# Reshaping a nanobody against an OmpR-family response regulator

The surface this nanobody covers is made of an acidic N-terminal stretch, a strand bearing a tryptophan, and a helix with several hydrophobic side chains. It belongs to an OmpR-family two-component response regulator from Lentzea flaviverrucosa.

Target sequence: MDEDSLEVWRNGEPIRLSATEFKLLRFMMINEERVISKAQILSYVWNVDFASDSRNVEIYVHYLRRKLNLPDEQLIRTIRGVGYQLRSQ

Starting nanobody: QVQLQESGGGLVQAGGSLRLSCAASGRTRLVLQYGWFRQAPGKEREFVAAILTIGGTTNYADSVKGRFTISRDNAKNTVYLQMNSLKPEDTAVYYCAALQPLEGPKGKWYWGQGTQVTVSS

Computed backbone of the complex, before any changes:
């Protein structure tokens, strides 16, 4: 088995993350427990030339929530008026 | 660049229990998932169990569900595999693995050297 993979194992099966999803997740992991703003996420993940509005952040946070969390767990939290937070348990 | 060292393997009678440990060192903050895989002689390496570092969600192969438990001690950077109700078919070299995101589109799995588990009938 080649060990270079975008796959995360969930429920005994691999789930593939896109490059953008990995980049967002890496940024949140670096800043674990800290609230990071949508502007910071846009800058890090999409850089200035790519960012047009914050809807991309919301879409990819949704993708990560779906792929990584069990139902009803809130590991990636929205902090209203501030940004997002990855919580460790 | 995470380094992984397994321990705790050995010889055990069928029905017995064994606990494997995997000590992680190096850049452990960026590990997304730890896992255990195993490889019996003449067979392909197969998935056994995994734990996400985010939230601690665990996943198991069907062949070990209800018998094996993966867990993690963040303070010690150590991952465990508690193996109960062992069967001769669990005999294999068990490998600890860690998935780290990399710059760009790929994550990379890092592997330990393996620890032998032998279950006698």
């Amino acid at each position: 088995m080649d060990e270079d993979s975008l796959e995360v194992w969930r429920n005994g099966e691999p789930i593939r993350l896109s490059a953008t999803e990995f980049k967002l997740l890496r940024f949140m992991m670096i800043n674990e427990e800290r609230v990071i703003s949508k502007a910071q996420i846009l800058s890090y993940v999409w850089n200035v030339d790519f960012a047009s509005d914050s809807r991309n952040v919301e879409i990819y946070v949704h993708y990560l929530r779906r792929k990584l969390n069990l139902p009803d767990e809130q590991l990636i939290r929205t902090i209203r008026g501030v940004g997002y937070q990855l919580r460790s348990q | 660049q995470v380094q992984l060292q397994e321990s705790g393997g050995g010889l055990v009678q069928a029905g017995g229990s064994l606990r494997l440990s995997c000590a992680a060192s190096g850049r452990t903050r960026l590990v997304l998932q730890y896992g255990w895989f195993r490889q019996a002689p003449g067979k392909e390496r197969e998935f056994v169990a995994a734990i996400l570092t985010i939230g601690g969600t665990t996943n198991y192969a069907d062949s070990v569900k209800g018998r094996f438990t993966i867990s993690r001690d963040n303070a010690k950077n150590t991952v465990y595999l508690q193996m109960n109700s062992l069967k001769p078919e669990d005999t294999a070299v068990y490998y600890c693995a860690a998935l780290q995101p990399l710059e760009g589109p790929k994550g990379k799995w890092y592997w330990g050297q393996g620890t032998q588990v032998t279950v006698s009938s």

Numbering runs sequentially along each chain, not by an antibody scheme. All structures and outcomes here are computed, and none has been measured in a laboratory.

At the start, the binder's Gln33, Phe37, Phe47 and Trp109 surround the target's Trp9. Binder Leu32 and Ile54 cover target Leu25 and Met29, while CDR3 runs past the helix and along the N-terminal stretch. Each step makes replacements in the binder and is compared with the best design so far.

## Step 1: K106R

With K106R in CDR3, predicted binding is greatly improved. Lys106 rested against the target's Leu6, whereas Arg106 forms a salt bridge with its Asp4. The broad guanidinium group may reach this acid more easily. Binder Trp109 also gains a hydrogen bond to the backbone of target Glu7, although binder Ile54 leaves target Leu25 and Met29. The replacement is kept.

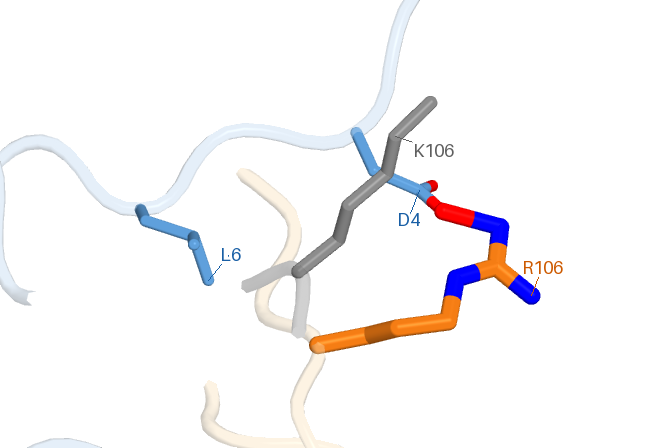
K106R, with the old side chain in gray, the new one in orange, and target Asp4 and Leu6 in blue. These views use one predicted model apiece and draw its polar contacts as dashes; some don't hold up in repeat predictions, and the text doesn't count them.

## Step 2: G107D

G107D makes a far poorer predicted binder. Gly107 shares a backbone hydrogen bond with the target's Ser5, and with aspartate here the nanobody cannot be placed reliably. Such a close backbone approach probably leaves little room for a side chain. Glycine stays.

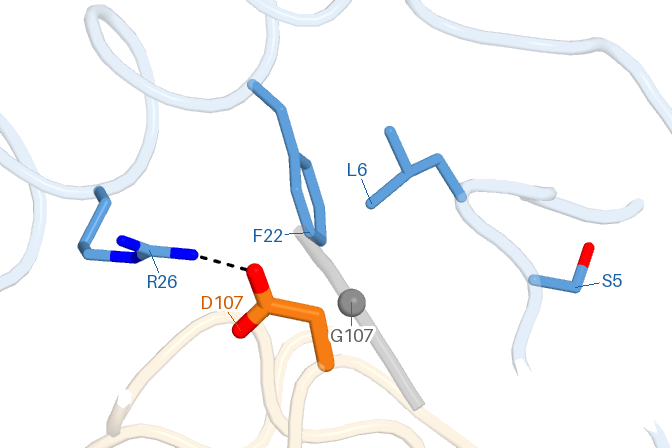
G107D beside target Ser5, Leu6, Phe22 and Arg26.

## Step 3: G56T

Replacing Gly56 in CDR2 with threonine sharply reduces predicted binding. Neither residue touches the target consistently, but binder Ile54 loses target Leu75, and binder Leu99 loses target Phe22. The loop may need a backbone shape that glycine adopts more readily than a branched residue. G56T is dropped.

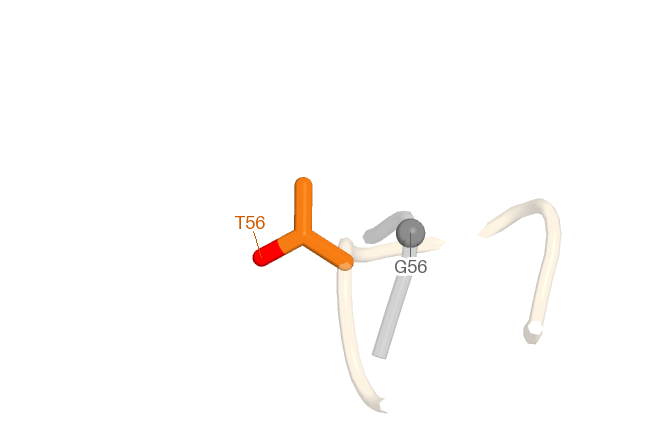
G56T, with no target residue near enough to draw.

## Step 4: N59R/P105R/R106P

Together, N59R/P105R/R106P give a much poorer predicted binder, with no dependable model of the complex. Asn59 had hydrogen-bonded to the backbone of target Trp9 and Gly12, Pro105 had touched target Ala19, and Arg106 had paired with target Asp4. Any of these changes could be responsible, and none is kept.

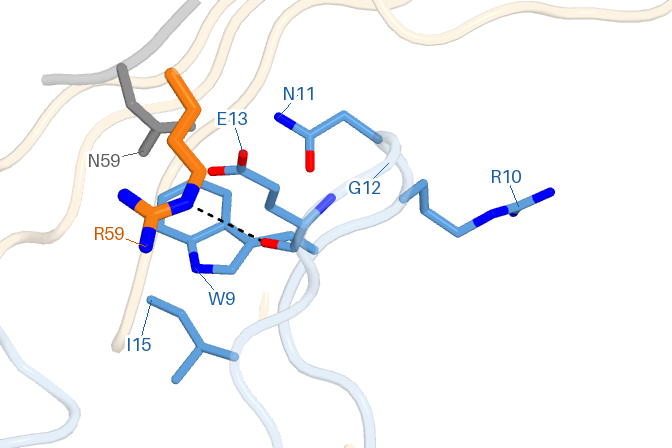
N59R beside target Trp9, Arg10, Asn11, Gly12, Glu13 and Ile15.

## Step 5: P105G

P105G improves predicted binding by a large margin. Proline lay against the target's Ala19, while glycine only grazes Leu6, Ala19, Phe22 and Lys23 on that surface. The binder's Arg27 also moves away from the like-charged target Arg26. With no new bond to explain the gain, a plausible reading is that a small, flexible residue lets CDR3 settle better. Gly105 joins Arg106 in the best design so far.

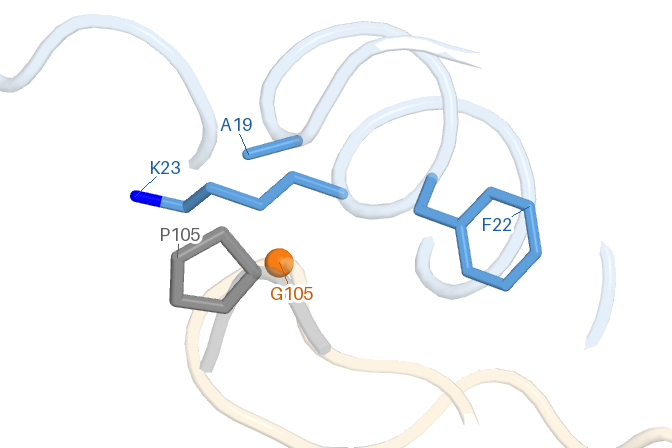
P105G beside target Ala19, Phe22 and Lys23.

## Step 6: G105D

Predicted binding is greatly reduced by G105D. Aspartate restores contact with the target's Ala19, and binder Arg27 returns toward target Arg26. Both aspartate and proline touch Ala19 and both fare worse than glycine, which suggests that this spot is better left unfilled. Gly105 remains.

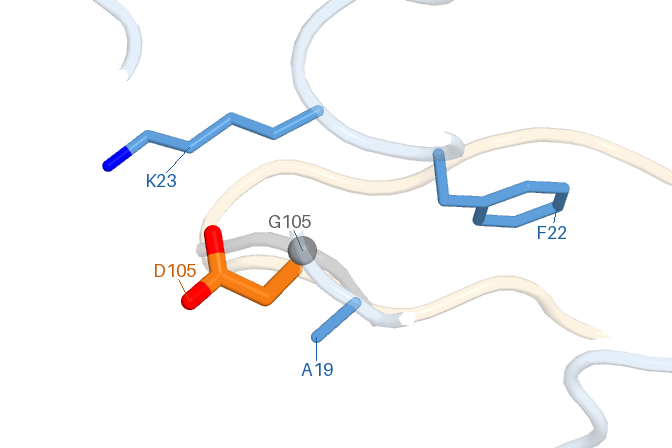
G105D beside target Ala19, Phe22 and Lys23.

## Step 7: L102D

L102D in CDR3 yields a far poorer predicted binder. Like leucine, aspartate only brushes the target's Arg26, and no salt bridge forms despite the opposite charges. Binder Leu30 loses target Met29, and binder Asn59 loses its hydrogen bonds to the target backbone, so the cost may come from a wider shift in fit. Leucine is retained.

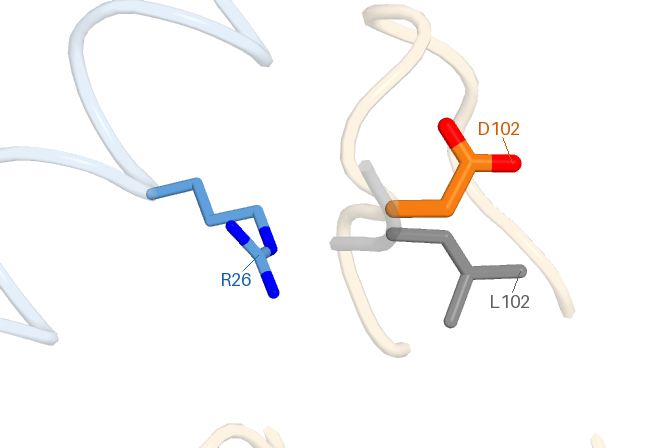
L102D beside target Arg26.

## Step 8: T57I

T57I in CDR2 leaves predicted binding essentially unchanged. Threonine had no lasting contact, while isoleucine reaches the target's Leu70. The hydrophobic pairing is chemically reasonable but brings no net gain here. Binder Arg27 again approaches target Arg26, so that proximity need not mean a poorer prediction. The replacement is not adopted at this step.

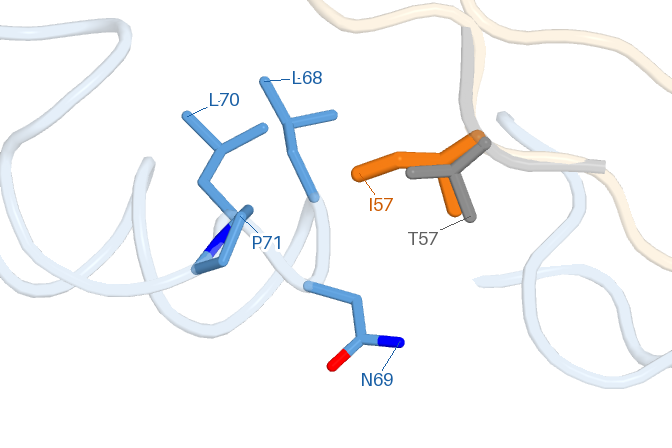
T57I beside target Leu68, Asn69, Leu70 and Pro71.

## Step 9: R106Y

With R106Y, predicted binding is reduced. In the best design so far, Arg106 no longer shows its salt bridge and only skims target Leu6 and Phe22. Tyrosine leans on Leu6, much as the original lysine did, and neither matches arginine. Arginine's shape and charge may suit this acidic neighborhood even without a fixed partner, and it stays.

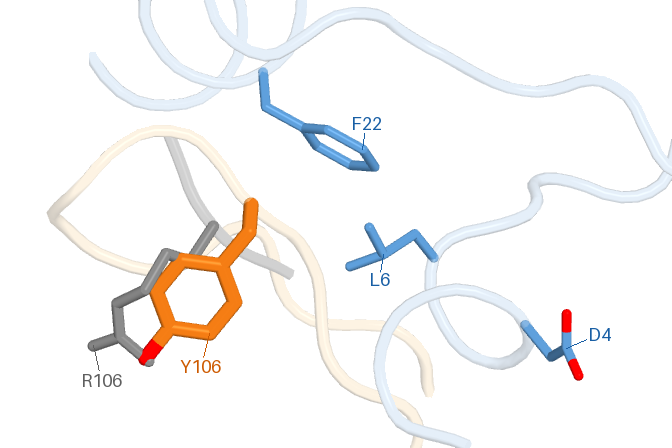
R106Y beside target Asp4, Leu6 and Phe22.

## Step 10: G107Y

G107Y is a much poorer predicted binder. Tyrosine touches the target's Asp4, Ser5, Leu6 and Phe22 and hydrogen-bonds to the Ser5 backbone. However, glycine's backbone-to-backbone bond is gone, as are the bonds from binder Trp109 to target Glu7 and binder Asn59 to target Gly12. As with aspartate, a side chain here seems to disturb the backbone fit, and the extra contact does not compensate. It is rejected.

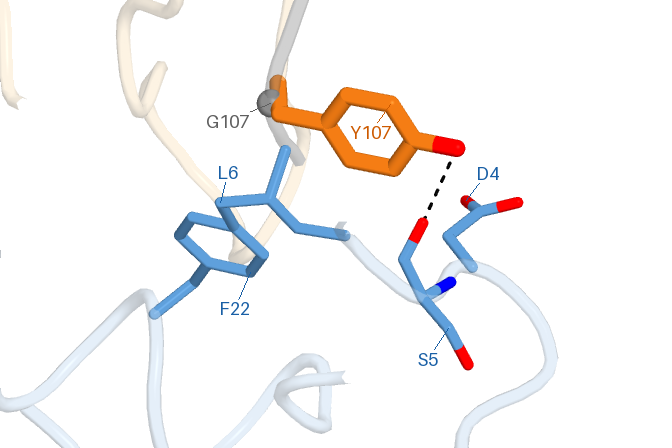
G107Y beside target Asp4, Ser5, Leu6 and Phe22.

## Step 11: P101L

Predicted binding stays about level after P101L in CDR3. Proline contacted the target's Phe22, Arg26 and Met29, with a backbone hydrogen bond to Arg26. Leucine gives up that bond and trades Met29 for Leu25. Either nonpolar side chain appears to suit this face of the helix, and proline stays.

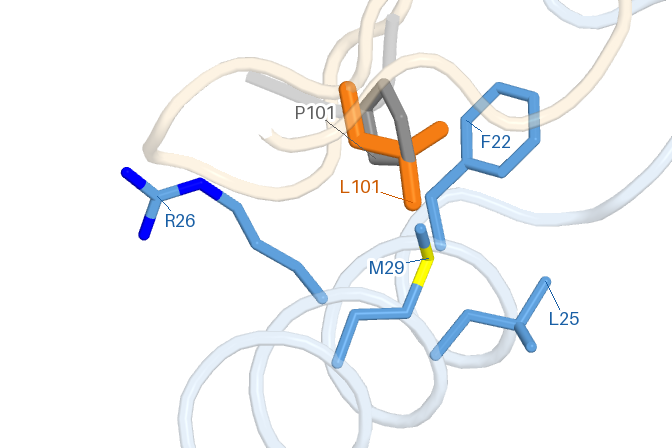
P101L beside target Phe22, Leu25, Arg26 and Met29.

## Step 12: L102R/G107I/W109Y

The combination L102R/G107I/W109Y greatly reduces predicted binding, and the nanobody's position becomes uncertain. Leu102 lay near target Arg26, Gly107 bonded to target Ser5, and Trp109 touched target Trp9 while bonding to the Glu7 backbone. Losing Gly107 is a likely contributor, given steps 2 and 10, but the effects cannot be separated. All are discarded.

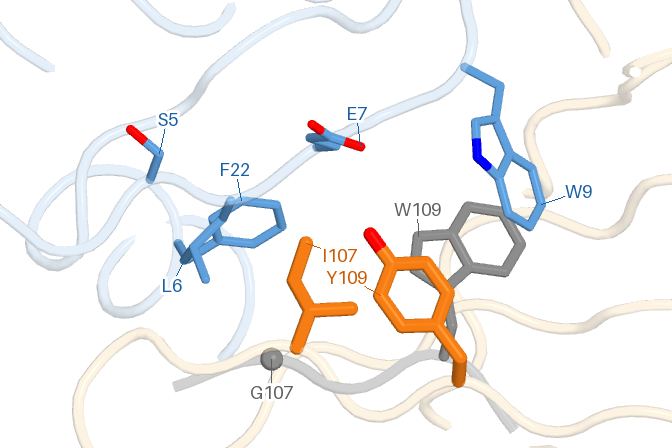
W109Y and G107I beside target Ser5, Leu6, Glu7, Trp9 and Phe22.

## Step 13: V31L/T57I/K108R

V31L/T57I/K108R makes a better predicted binder. Leu31, like valine, is at the fringe of target Met29, and Ile57 again reaches target Leu70. Lys108 hardly touched target Glu3 and Ser5, whereas Arg108 forms a salt bridge with Asp4. Binder Tyr110 now meets target Asp2, and binder Trp111 engages target Met1 and Asp2, although binder Pro101 loses its bond to target Arg26.

Since T57I alone was neutral, closer engagement of the acidic N-terminus is an appealing explanation, but no variant isolates K108R. All three replacements are carried forward.

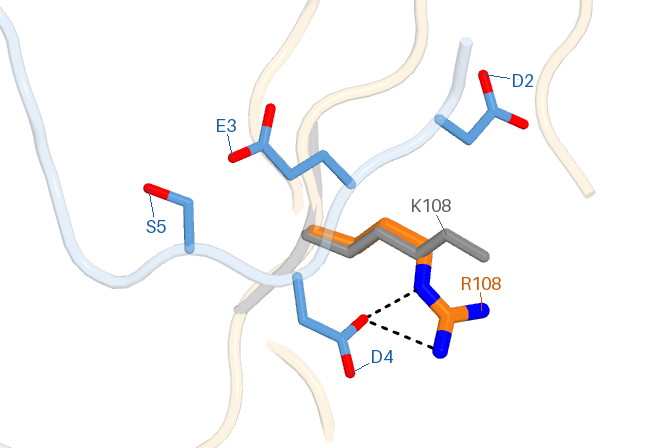
K108R beside target Asp2, Glu3, Asp4 and Ser5.

## Step 14: Q33K

Q33K in CDR1 causes a steep fall in predicted binding. Glutamine lay against the target's Trp9 and hydrogen-bonded to its backbone, and with lysine no trustworthy arrangement emerges. An amide can both donate and accept hydrogen bonds, whereas lysine's amine only donates and may be costly to bury here. Gln33 is retained.

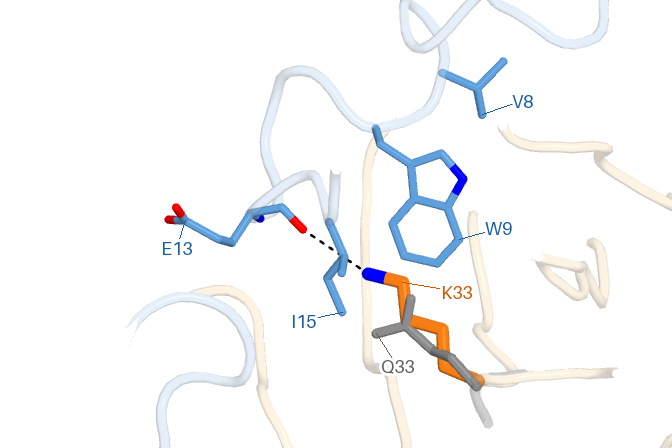
Q33K beside target Val8, Trp9, Glu13 and Ile15.

## Step 15: L32F/I57T/Y110D

With L32F/I57T/Y110D, the nanobody is a far poorer predicted binder. Phe32 keeps leucine's contacts with target Leu25 and Met29 and adds Val8 and Leu68. Thr57 lets go of target Leu70, and Asp110 loses the contact tyrosine made with target Asp2. The bonds from binder Gly107 to target Ser5 and binder Arg108 to target Asp4 also disappear. Repulsion between Asp110 and the acidic stretch could contribute, as could crowding by Phe32, but neither is tested alone. The set is dropped.

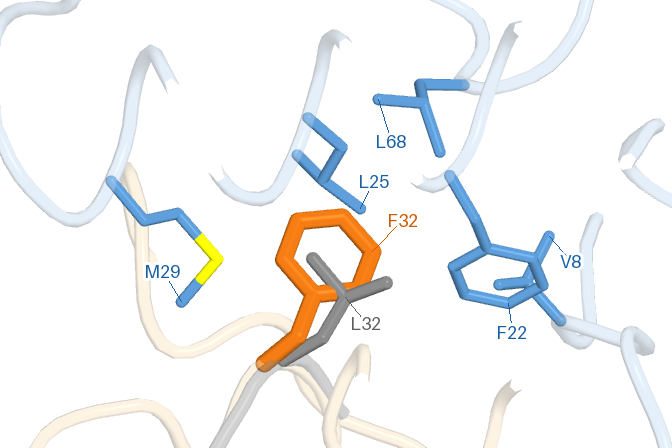
L32F beside target Val8, Phe22, Leu25, Met29 and Leu68.

## Step 16: L99I

Predicted binding is about the same with L99I in CDR3. Leucine touches target Val8 and Phe22, while isoleucine keeps only Phe22. This hydrophobic site seems to tolerate the different branching without benefiting from it, so Leu99 stays.

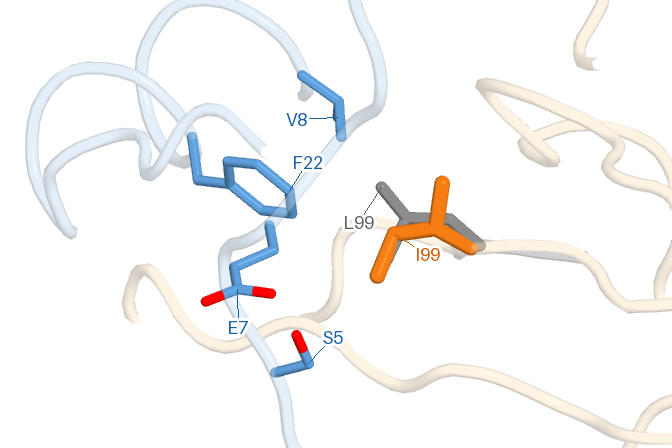
L99I beside target Ser5, Glu7, Val8 and Phe22.

## The resulting design

The best design overall comes from step 13 and carries V31L/T57I/P105G/K106R/K108R. It is a far better predicted binder than the starting nanobody, and its interface is modelled with confidence.

Final nanobody: QVQLQESGGGLVQAGGSLRLSCAASGRTRLLLQYGWFRQAPGKEREFVAAILTIGGITNYADSVKGRFTISRDNAKNTVYLQMNSLKPEDTAVYYCAALQPLEGGRGRWYWGQGTQVTVSS

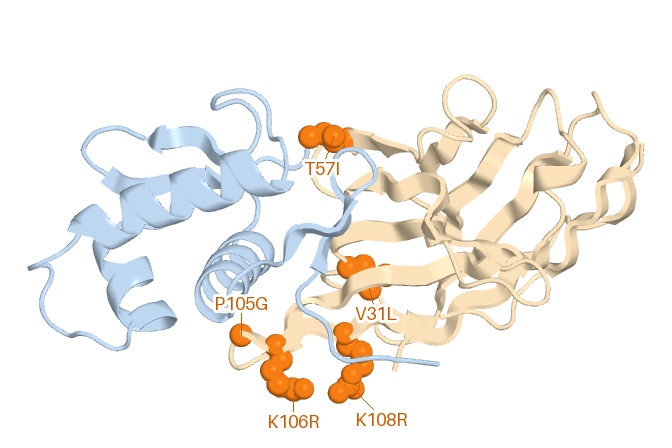
The whole final complex, with the target in pale blue, the binder in pale orange, and side chains that differ from the start as orange spheres.

## What this target wants from a binder

Around the target's Trp9, the predictions favor keeping the binder's aromatic Phe37, Phe47 and Trp109, with the neutral amides Gln33 and Asn59 bonding to the target backbone. Along the acidic N-terminus, they favor arginine at binder position 106 and glycine at 107, which pairs with the backbone of target Ser5. Binder Arg108, Tyr110 and Trp111 extend this contact, though their individual worth is untested.

Nonpolar side chains cover the rest. Binder Leu30, Leu32, Leu99 and Pro101 line the target helix around Phe22, Leu25 and Met29, while binder Leu52, Ile54 and Ile57 meet target Leu68, Leu70, Leu75 and Leu86. Similar nonpolar replacements at binder positions 99 and 101 make little predicted difference.

The predictions favor glycine at binder positions 56, 105 and 107 over every alternative tried. They argue against lysine at 33, tyrosine at 106, and aspartate at 102, 105 or 107. On this surface, added contact is a poor guide by itself, and the favored designs preserve the backbone hydrogen bonds while leaving CDR3 room to fit.